# Antibody Fv variants against a bacterial acylphosphatase

The binder covers a patch of bacterial acylphosphatase where a helical face, rich in glutamate and arginine, meets the edge of a β-sheet and its neighbouring loops.

Target sequence: MTIIRVHLQIAGRVQGVGYRAFTHQQAQLQGLSGYVRNLADGRVEAVAEGSENAIEALIRACRRGPQLARVDQVQLRLLDATGEFSDFLIRR

Starting Fv: VH: QVQLQQSGPRLVRPSQTLSLTCAISGDSITSSGAYWSWIRQSPSRGLEWLGRTLVLSGVLNKYAVSVESRITVNPDTSRNQFTLQLNSVTPEDTALYYCARIPFEGLPPGNFVYWGQGTLVTVSS VL: QSALTQPASVSGSPGQSITISCTGTSSDFGEYADVHWYQQHPDKAPKVLLYEDSKRASGVSSRFSGSKSGNTASLTISGLQAEDQADYHCQSYTSNNRMVFGGGTKLTVL

Computed backbone of the complex, before any changes:
């Protein structure tokens, strides 16, 4: 079973709208590991590792975001997983 | 800009292997964010996704259930291209074959699906 | 063998509005499942018309709109014009992330 990594940077009205909690919930539903955090410039960053199907599901969820968010851009890169994460965390 | 150029024979005999090549310019087959895909179209079945490849350090392929026992998609990173091989063809495999760059779901606005020019392949004696 | 159901054909007169439906048979049309729409003129490859249920691709007229409710997505064309005569395909993904298309809808402008 091959795992991959995605690095996401999400721009828009995405801070202060429950975006990190939403991302954490979606990652747990999909069994992903990694983290989500706010960036100083107003973006949200997420890194997730897991199966290709789970990663694709997370990407779709993040593109929509929670109801109060306005997602203007999702910049992403697909990478080989490192296996460094044991859980999915909200970081500061 | 991304362009996909297809090549390969247009007539294949039953029981043989259909082989098509898709050459990529304006992007790299190893770039993240998209699947490199094969789709065919016929009057009776419409558009039919056949499969795709994703190239990281290894190759991650996924195929349609209807053809998974007969299909192989092979990336060639040195030539920036990918191939379709469909074994044991029958006249039911007669179709217009497209390669395509299909972005991952959830990519930002302005990302595009890019199609090759199409290759009509006839499977006939 | 499509998982998505579209009417085989629809027709309308210039100036009218028409709607093409696309119904999924799986939970992939539930929360977060996206539907994409392609327009295809004769002898051309399909091109993206709408993505993510309702977002227009670059250069697509505001006459084209989309929505999704439950397991049904809709493409609406208002102010129908002769050049809208084409095939329209919906596309989504199965729960195993295999790409699936609808059977296609031939739109005839009367």
């Amino acid at each position: 079973m091959t795992i991959i990594r995605v690095h996401l940077q999400i721009a828009g009205r995405v801070q202060g709208v429950g975006y990190r909690a939403f991302t954490h919930q979606q990652a747990q539903l999909q069994g992903l590991s990694g983290y989500v955090r706010n960036l100083a410039d107003g973006r949200v960053e997420a890194v997730a590792e897991g199966s290709e199907n789970a990663i694709e599901a997370l990407i779709r969820a993040c593109r929509r975001g929670p109801q109060l968010a306005r997602v203007d851009q999702v910049q992403l890169r697909l990478l080989d997983a490192t296996g460094e994460f044991s859980d999915f965390l909200i970081r500061r | 800009q991304v362009q996909l150029q297809q090549s390969g024979p247009r007539l294949v005999r039953p029981s043989q292997t259909l082989s098509l090549t898709c050459a990529i310019s304006g992007d790299s087959i190893t770039s993240s964010g998209a699947y490199w895909s094969w789709i065919r179209q016929s009057p009776s079945r419409g558009l039919e996704w056949l499969g795709r490849t994703l190239v990281l350090s290894g190759v991650l392929n996924k195929y349609a259930v209807s053809v998974e026992s007969r299909i192989t998609v092979n990336p060639d990173t040195s030539r920036n291209q990918f191939t379709l091989q469909l074994n044991s063809v029958t006249p039911e495999d007669t179709a217009l074959y497209y390669c395509a760059r299909i972005p991952f779901e959830g990519l930002p606005p302005g990302n595009f699906v890019y199609w090759g020019q199409g290759t009509l392949v006839t499977v006939s004696s | 063998q499509s998982a998505l159901t579209q009417p085989a054909s629809v027709s309308g007169s210039p100036g009218q509005s028409i709607t093409i439906s696309c119904t999924g048979t799986s939970s992939d049309f539930g929360e977060y499942a996206d539907v994409h729409w392609y327009q295809q003129h004769p002898d051309k490859a399909p091109k993206v018309l709408l993505y993510e249920d309702s977002k227009r691709a670059s250069g697509v007229s505001s006459r084209f709109s989309g929505s999704k409710s439950g397991n049904t997505a809709s493409l609406t064309i208002s102010g129908l014009q002769a050049e809208d005569q084409a095939d329209y395909h919906c596309q989504s993904y199965t729960s195993n992330n295999r790409m699936v298309f609808g059977g296609g809808t031939k739109l005839t402008v009367l």

The structures and binding effects described here may be plausible, but all are computed and none is measured. Binder residues carry H: or L: for the heavy or light chain, and residues without a prefix belong to the target. Numbering runs sequentially along each chain and follows no antibody scheme.

## CDR-H1 between strand and helix

H:S32N ranks higher than the starting design and becomes the running best. The serine hydrogen-bonds to the backbone of Leu78, and the asparagine keeps that bond while also resting against Arg77. Its longer reach along the strand probably explains the gain, which comes despite L:Glu52 losing contact with Arg63.

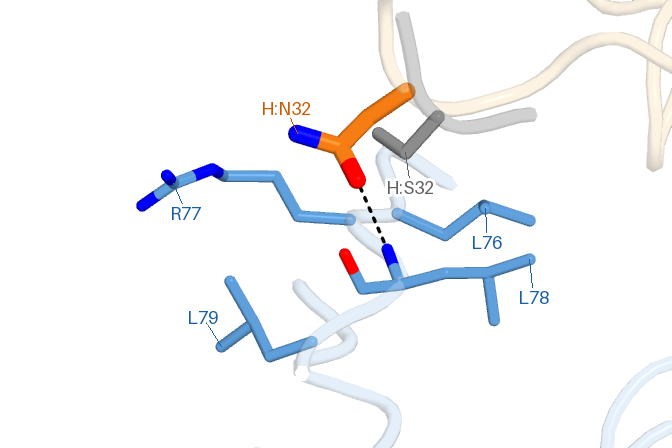
H:S32N beside target Leu76, Arg77, Leu78 and Leu79, with the old side chain gray, the new one orange and the target's residues blue. Each close-up shows one of several predicted models, with close polar atoms joined by dashes; a bond that most other predictions lack is treated as absent in the text.

H:Y35H is expected to reduce affinity, so the tyrosine stays. H:Tyr35 hydrogen-bonds to Glu52 and Glu56 on the helix, whereas histidine only grazes them, apparently too short to stand in for the phenolic hydroxyl.

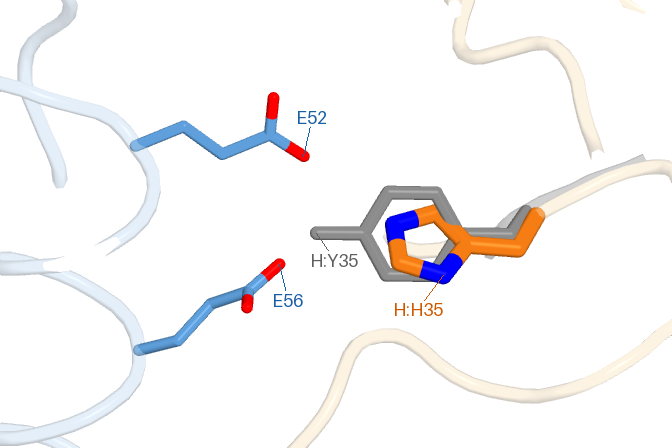
H:Y35H with target Glu52 and Glu56.

## CDR-H2 and CDR-L1 on the flanks

H:S57V ranks far worse and is dropped. The serine hydrogen-bonds to Asp80 through both its backbone and its side chain. The mutant yields no reliable model of the complex, so the cause is an inference: valine would offer that carboxylate a branched hydrocarbon in place of a hydroxyl.

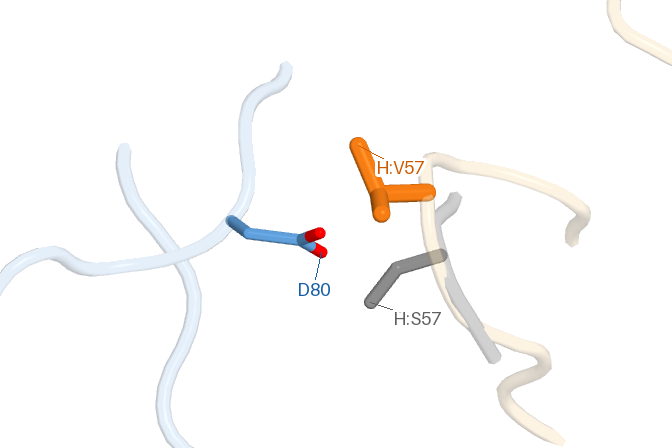
H:S57V with target Asp80.

Combining H:L60H with L:D34Y gives a mutant that ranks lower, and neither edit is kept. The histidine retains the leucine's contact with Thr2, reaches Ile4 and hydrogen-bonds to Asp80. On the light chain, a salt bridge to Arg64 gives way to tyrosine lying against Arg63 and Arg64. The added contacts bring no net benefit, and either edit could be responsible.

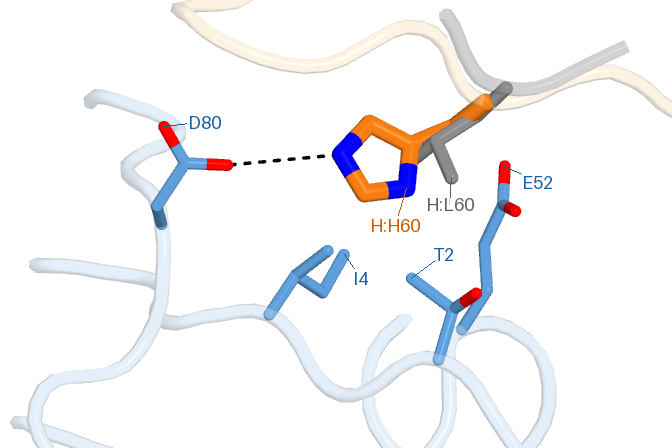
H:L60H among target Thr2, Ile4, Glu52 and Asp80.

## CDR-H3 and its neighbours

H:L107I together with L:Y32E is expected to reduce affinity, leaving the running best unchanged. H:Leu107 only brushes Arg63 and Val74, and isoleucine finds no lasting partner. L:Tyr32 lies across Phe22, Arg60, Ala61 and Arg64, while glutamate makes just a backbone hydrogen bond to Arg64. Losing the ring's broad surface is a plausible cost, though the edits are not tested separately.

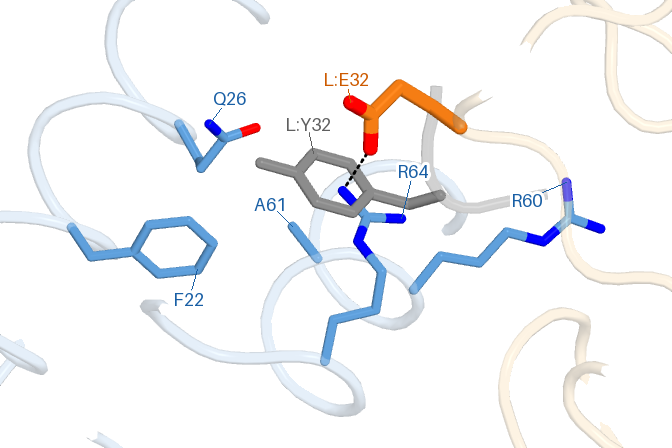
L:Y32E with target Phe22, Gln26, Arg60, Ala61 and Arg64.

With H:E105G the design ranks better, and this edit is carried forward. The glutamate leans on Leu76 with no salt bridge to show for its charge. Glycine instead hydrogen-bonds through its backbone to Glu56 and Arg63, and neighbouring H:Phe104 trades Leu76 for Glu52 and Ile55. Removing the side chain probably lets the loop settle against the helix, and may also relieve repulsion near Glu56.

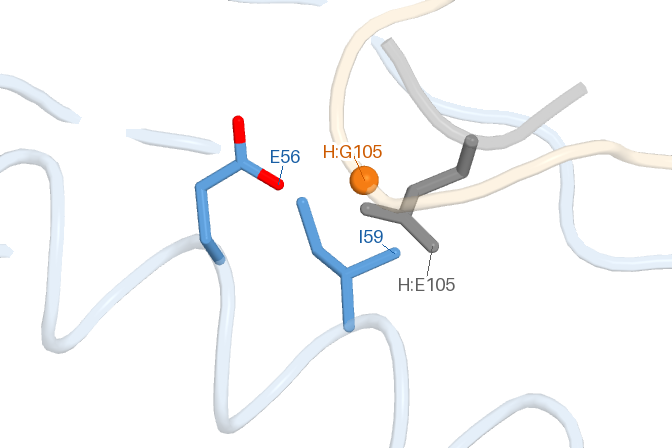
H:E105G near target Glu56 and Ile59, with the old binder laid onto the new pose.

H:L56H leaves the ranking about where it was and is not adopted. Leucine sits against Ile4 and Leu78. Histidine gives up Ile4, keeps Leu78, and both touches Leu79 and hydrogen-bonds to its backbone. That looks like an even exchange of nonpolar contact for a polar hold on the strand.

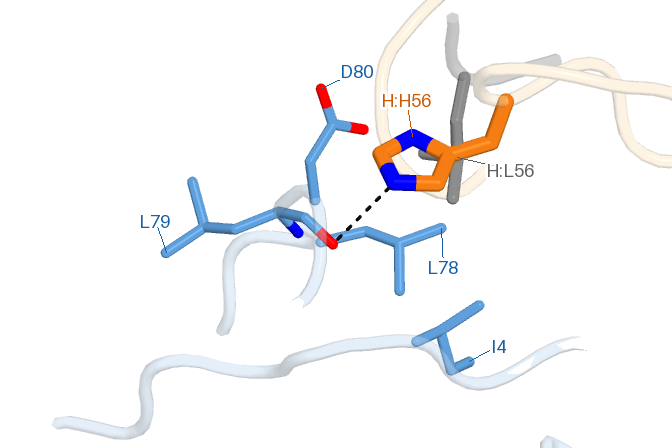
H:L56H with target Ile4, Leu78, Leu79 and Asp80.

The double mutant H:L56N plus H:G105E ranks far lower and is discarded. No trustworthy bound structure emerges, so there are no new contacts to read. It undoes the favorable glycine edit and puts a small polar amide where leucine covered Ile4 and Leu78. Earlier designs tolerate H:Glu105, which suggests that the reversal alone does not explain so large a drop.

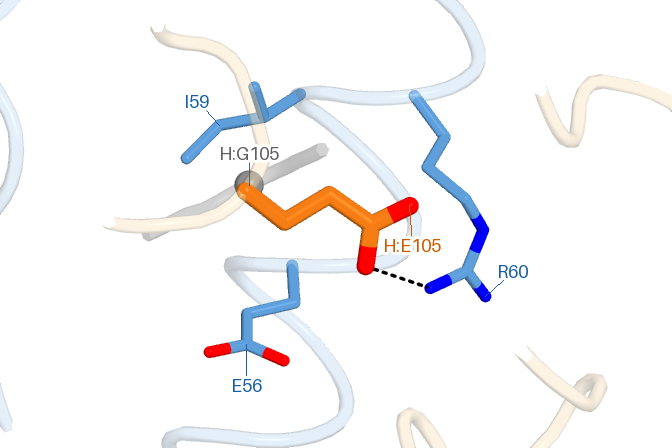
H:G105E near target Glu56, Ile59 and Arg60.

H:P108L is expected to leave affinity essentially unchanged, and the proline remains. Both residues rest against Arg63, so either nonpolar side chain seems adequate here.

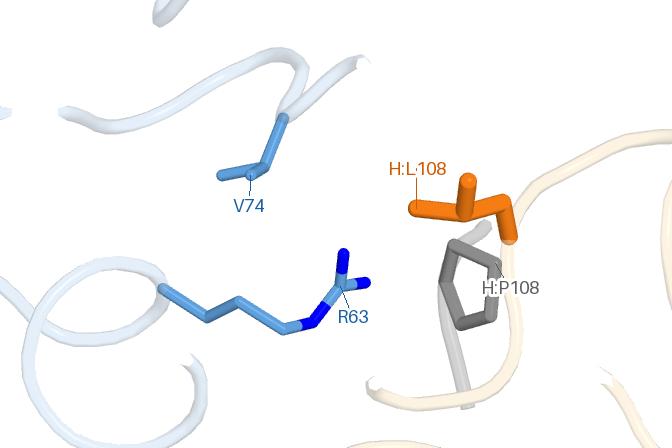
H:P108L with target Arg63 and Val74.

## CDR-L3 and the base of CDR-H3

L:N97K ranks worse than the running best. The asparagine lies against Glu56 and hydrogen-bonds to Arg60. Lysine touches Asn53 instead and brings its positive charge close to Arg60, so the likely problem is a hydrogen bond replaced by repulsion. H:Lys62 also loses its bond to Asn53.

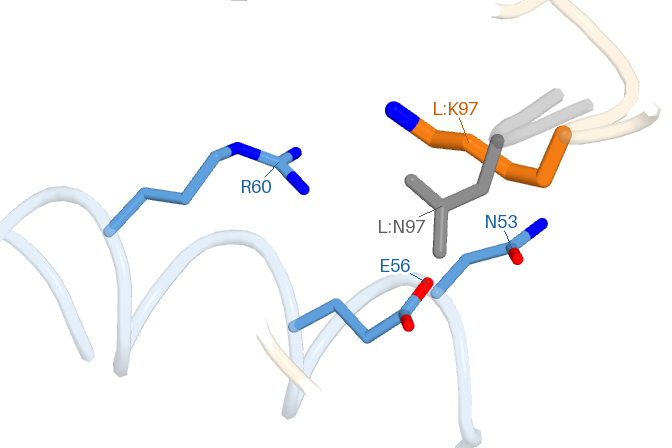
L:N97K with target Asn53, Glu56 and Arg60.

Pairing H:L60I with L:N97S is expected to reduce affinity, and both are set aside. Isoleucine touches Thr2 just as leucine does, but serine hardly reaches Asn53, Glu56 or Arg60. The H:Gly105 backbone bond to Glu56 disappears too. The contacts point toward serine being too short, although this pair cannot establish that.

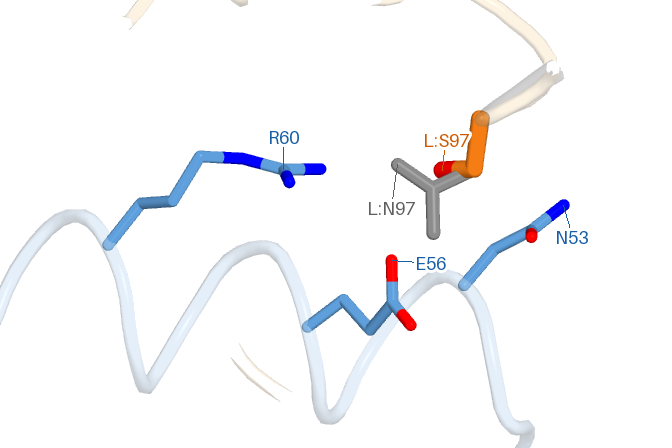
L:N97S with target Asn53, Glu56 and Arg60.

H:F112S ranks about level with the running best and is not taken up. Neither residue makes steady contact with the target, which is consistent with the lack of effect here.

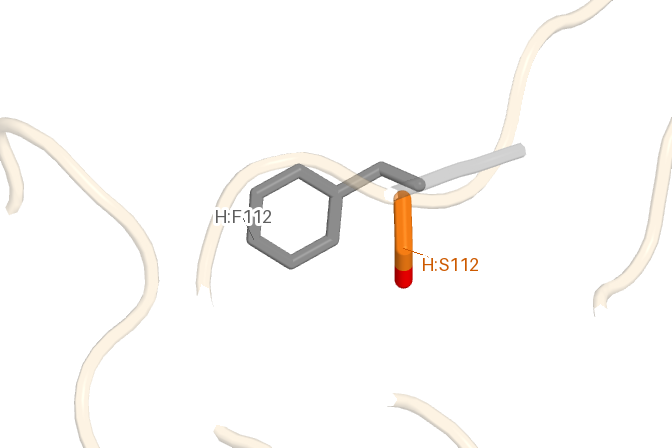
H:F112S, with no target residue close enough to draw.

The L:Y93Q mutant ranks lower, so the tyrosine is retained. Its ring lies against Arg60, while glutamine only skims Arg60 and Glu56. An aromatic face is a good partner for arginine, and a flexible amide presumably offers less of a platform. A new salt bridge from L:Glu52 to Arg63 does not make up the difference.

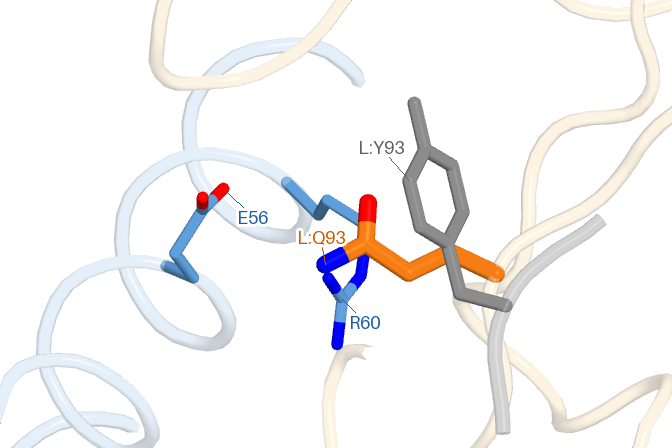
L:Y93Q with target Glu56 and Arg60.

## CDR-H2 at the target's N-terminus and strand end

H:L60R ranks neither higher nor lower, and the leucine stays. Where leucine simply touches Thr2, arginine hydrogen-bonds to Thr2 and the Ile3 backbone, contacts Ile4 and forms a salt bridge with Asp80. These richer contacts do not explain the flat result. Perhaps the cost of desolvating and ordering a long charged side chain cancels them.

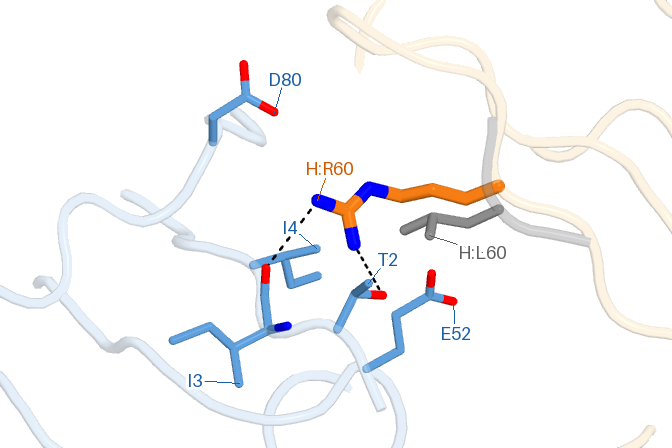
H:L60R among target Thr2, Ile3, Ile4, Glu52 and Asp80.

H:L56H combined with H:G58E is expected to enhance affinity, and both edits join the running best. The histidine again exchanges Ile4 for Leu79 and its backbone, and now hydrogen-bonds to Asp80 as well. The glutamate hydrogen-bonds to Thr2 from a position where glycine has no regular contact. Since H:L56H alone is neutral on the same background, the gain appears to need H:Glu58, acting either by itself or with the histidine.

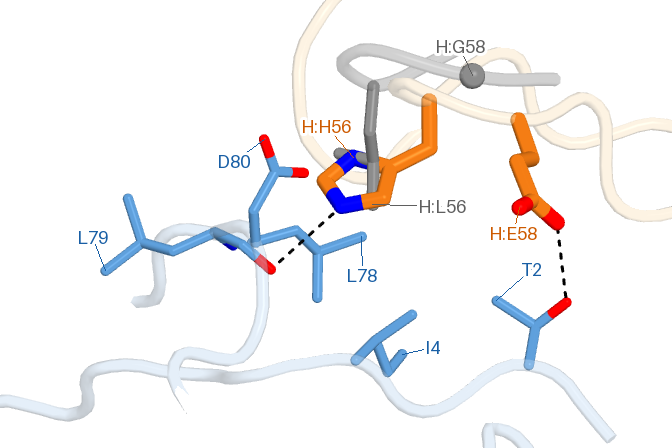
H:L56H and H:G58E with target Thr2, Ile4, Leu78, Leu79 and Asp80.

## The CDR-L1 rim and positions behind the interface

L:D34S makes no appreciable difference to predicted affinity and is not kept. The aspartate's salt bridge to Arg64 dwindles to a glancing contact, while L:Tyr32 picks up Arg60 and a hydrogen bond to Gln26. Either that compensates or the bridge is worth little, as is common for solvent-exposed ion pairs.

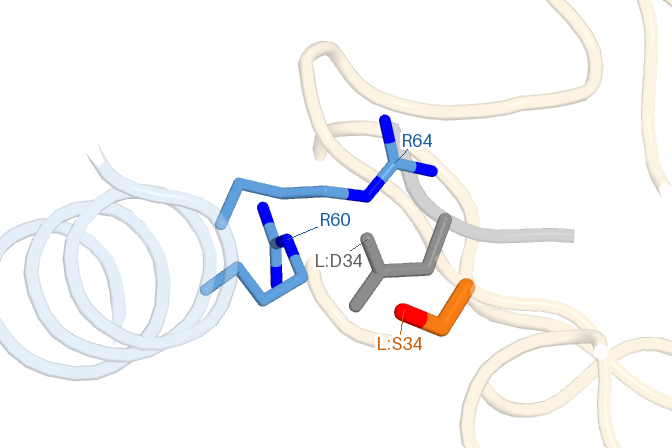
L:D34S with target Arg60 and Arg64.

Made on the current running best, H:F112S ranks worse, so the phenylalanine stays. Again neither residue holds the target directly, but this time H:Leu60 and H:Phe104 lose Glu52, and H:Gly105 loses its bond to Glu56. The ring may support CDR-H3 from behind, though the contacts do not say why that matters only in this background.

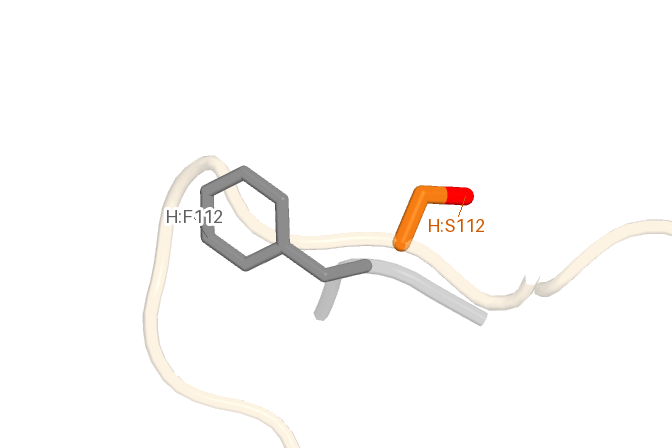
H:F112S, with no target residue within drawing range.

H:A34I with L:D34S ranks about the same as the running best, and neither is carried forward. Neither alanine nor isoleucine engages the target from the heavy-chain position. The light-chain serine replaces the Arg64 salt bridge with a hydrogen bond, again suggesting that this charge is dispensable.

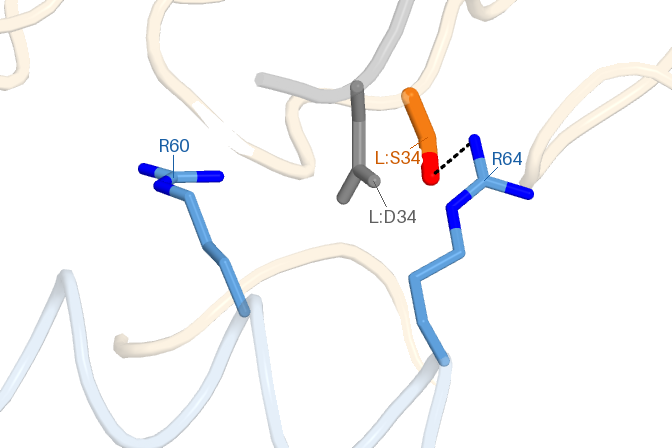
L:D34S beside target Arg60 and Arg64.

## The interface as a whole

The best design overall carries H:S32N, H:L56H, H:G58E and H:E105G. It ranks far better than the start, and its interface is predicted with confidence.

Final Fv: VH: QVQLQQSGPRLVRPSQTLSLTCAISGDSITSNGAYWSWIRQSPSRGLEWLGRTLVHSEVLNKYAVSVESRITVNPDTSRNQFTLQLNSVTPEDTALYYCARIPFGGLPPGNFVYWGQGTLVTVSS VL: QSALTQPASVSGSPGQSITISCTGTSSDFGEYADVHWYQQHPDKAPKVLLYEDSKRASGVSSRFSGSKSGNTASLTISGLQAEDQADYHCQSYTSNNRMVFGGGTKLTVL

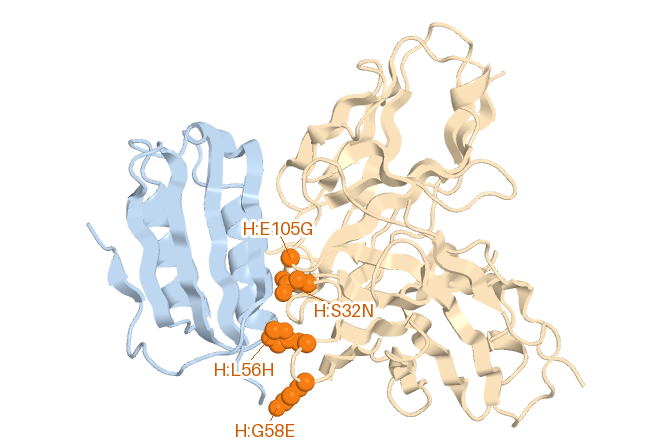
The whole final complex, with the target pale blue, the binder pale orange and the side chains that differ from the start as orange spheres.

At the centre, the predictions favor a design in which aromatic H:Phe104 covers Ile4, Ile55, Ile59 and Leu78, while H:Gly105 offers its backbone to Glu56 and Arg63. The helix's acidic residues are matched by long hydrogen-bond donors: H:Tyr35 reaches Glu52 and Glu56, and H:Arg52 pairs with Glu52. H:Phe104 and H:Arg52 are never varied, so their roles rest on modelled contacts alone.

Along the strand and N-terminus, the predictions favor well-placed polar groups: H:Asn32 at the Leu78 backbone, H:Ser57 at Asp80, and H:Glu58 at Thr2 in company with H:His56. Around the arginines they favor the ring of L:Tyr93, probably that of L:Tyr32, and the neutral amide of L:Asn97. There is more latitude at H:Leu60, H:Pro108 and L:Asp34, which accept arginine, leucine and serine respectively.

The predictions argue against valine in place of H:Ser57, glutamate in place of H:Gly105, shorter replacements for the contacting tyrosines, and a positive charge beside Arg60. They also urge caution in trimming H:Phe112, which can matter without touching the target.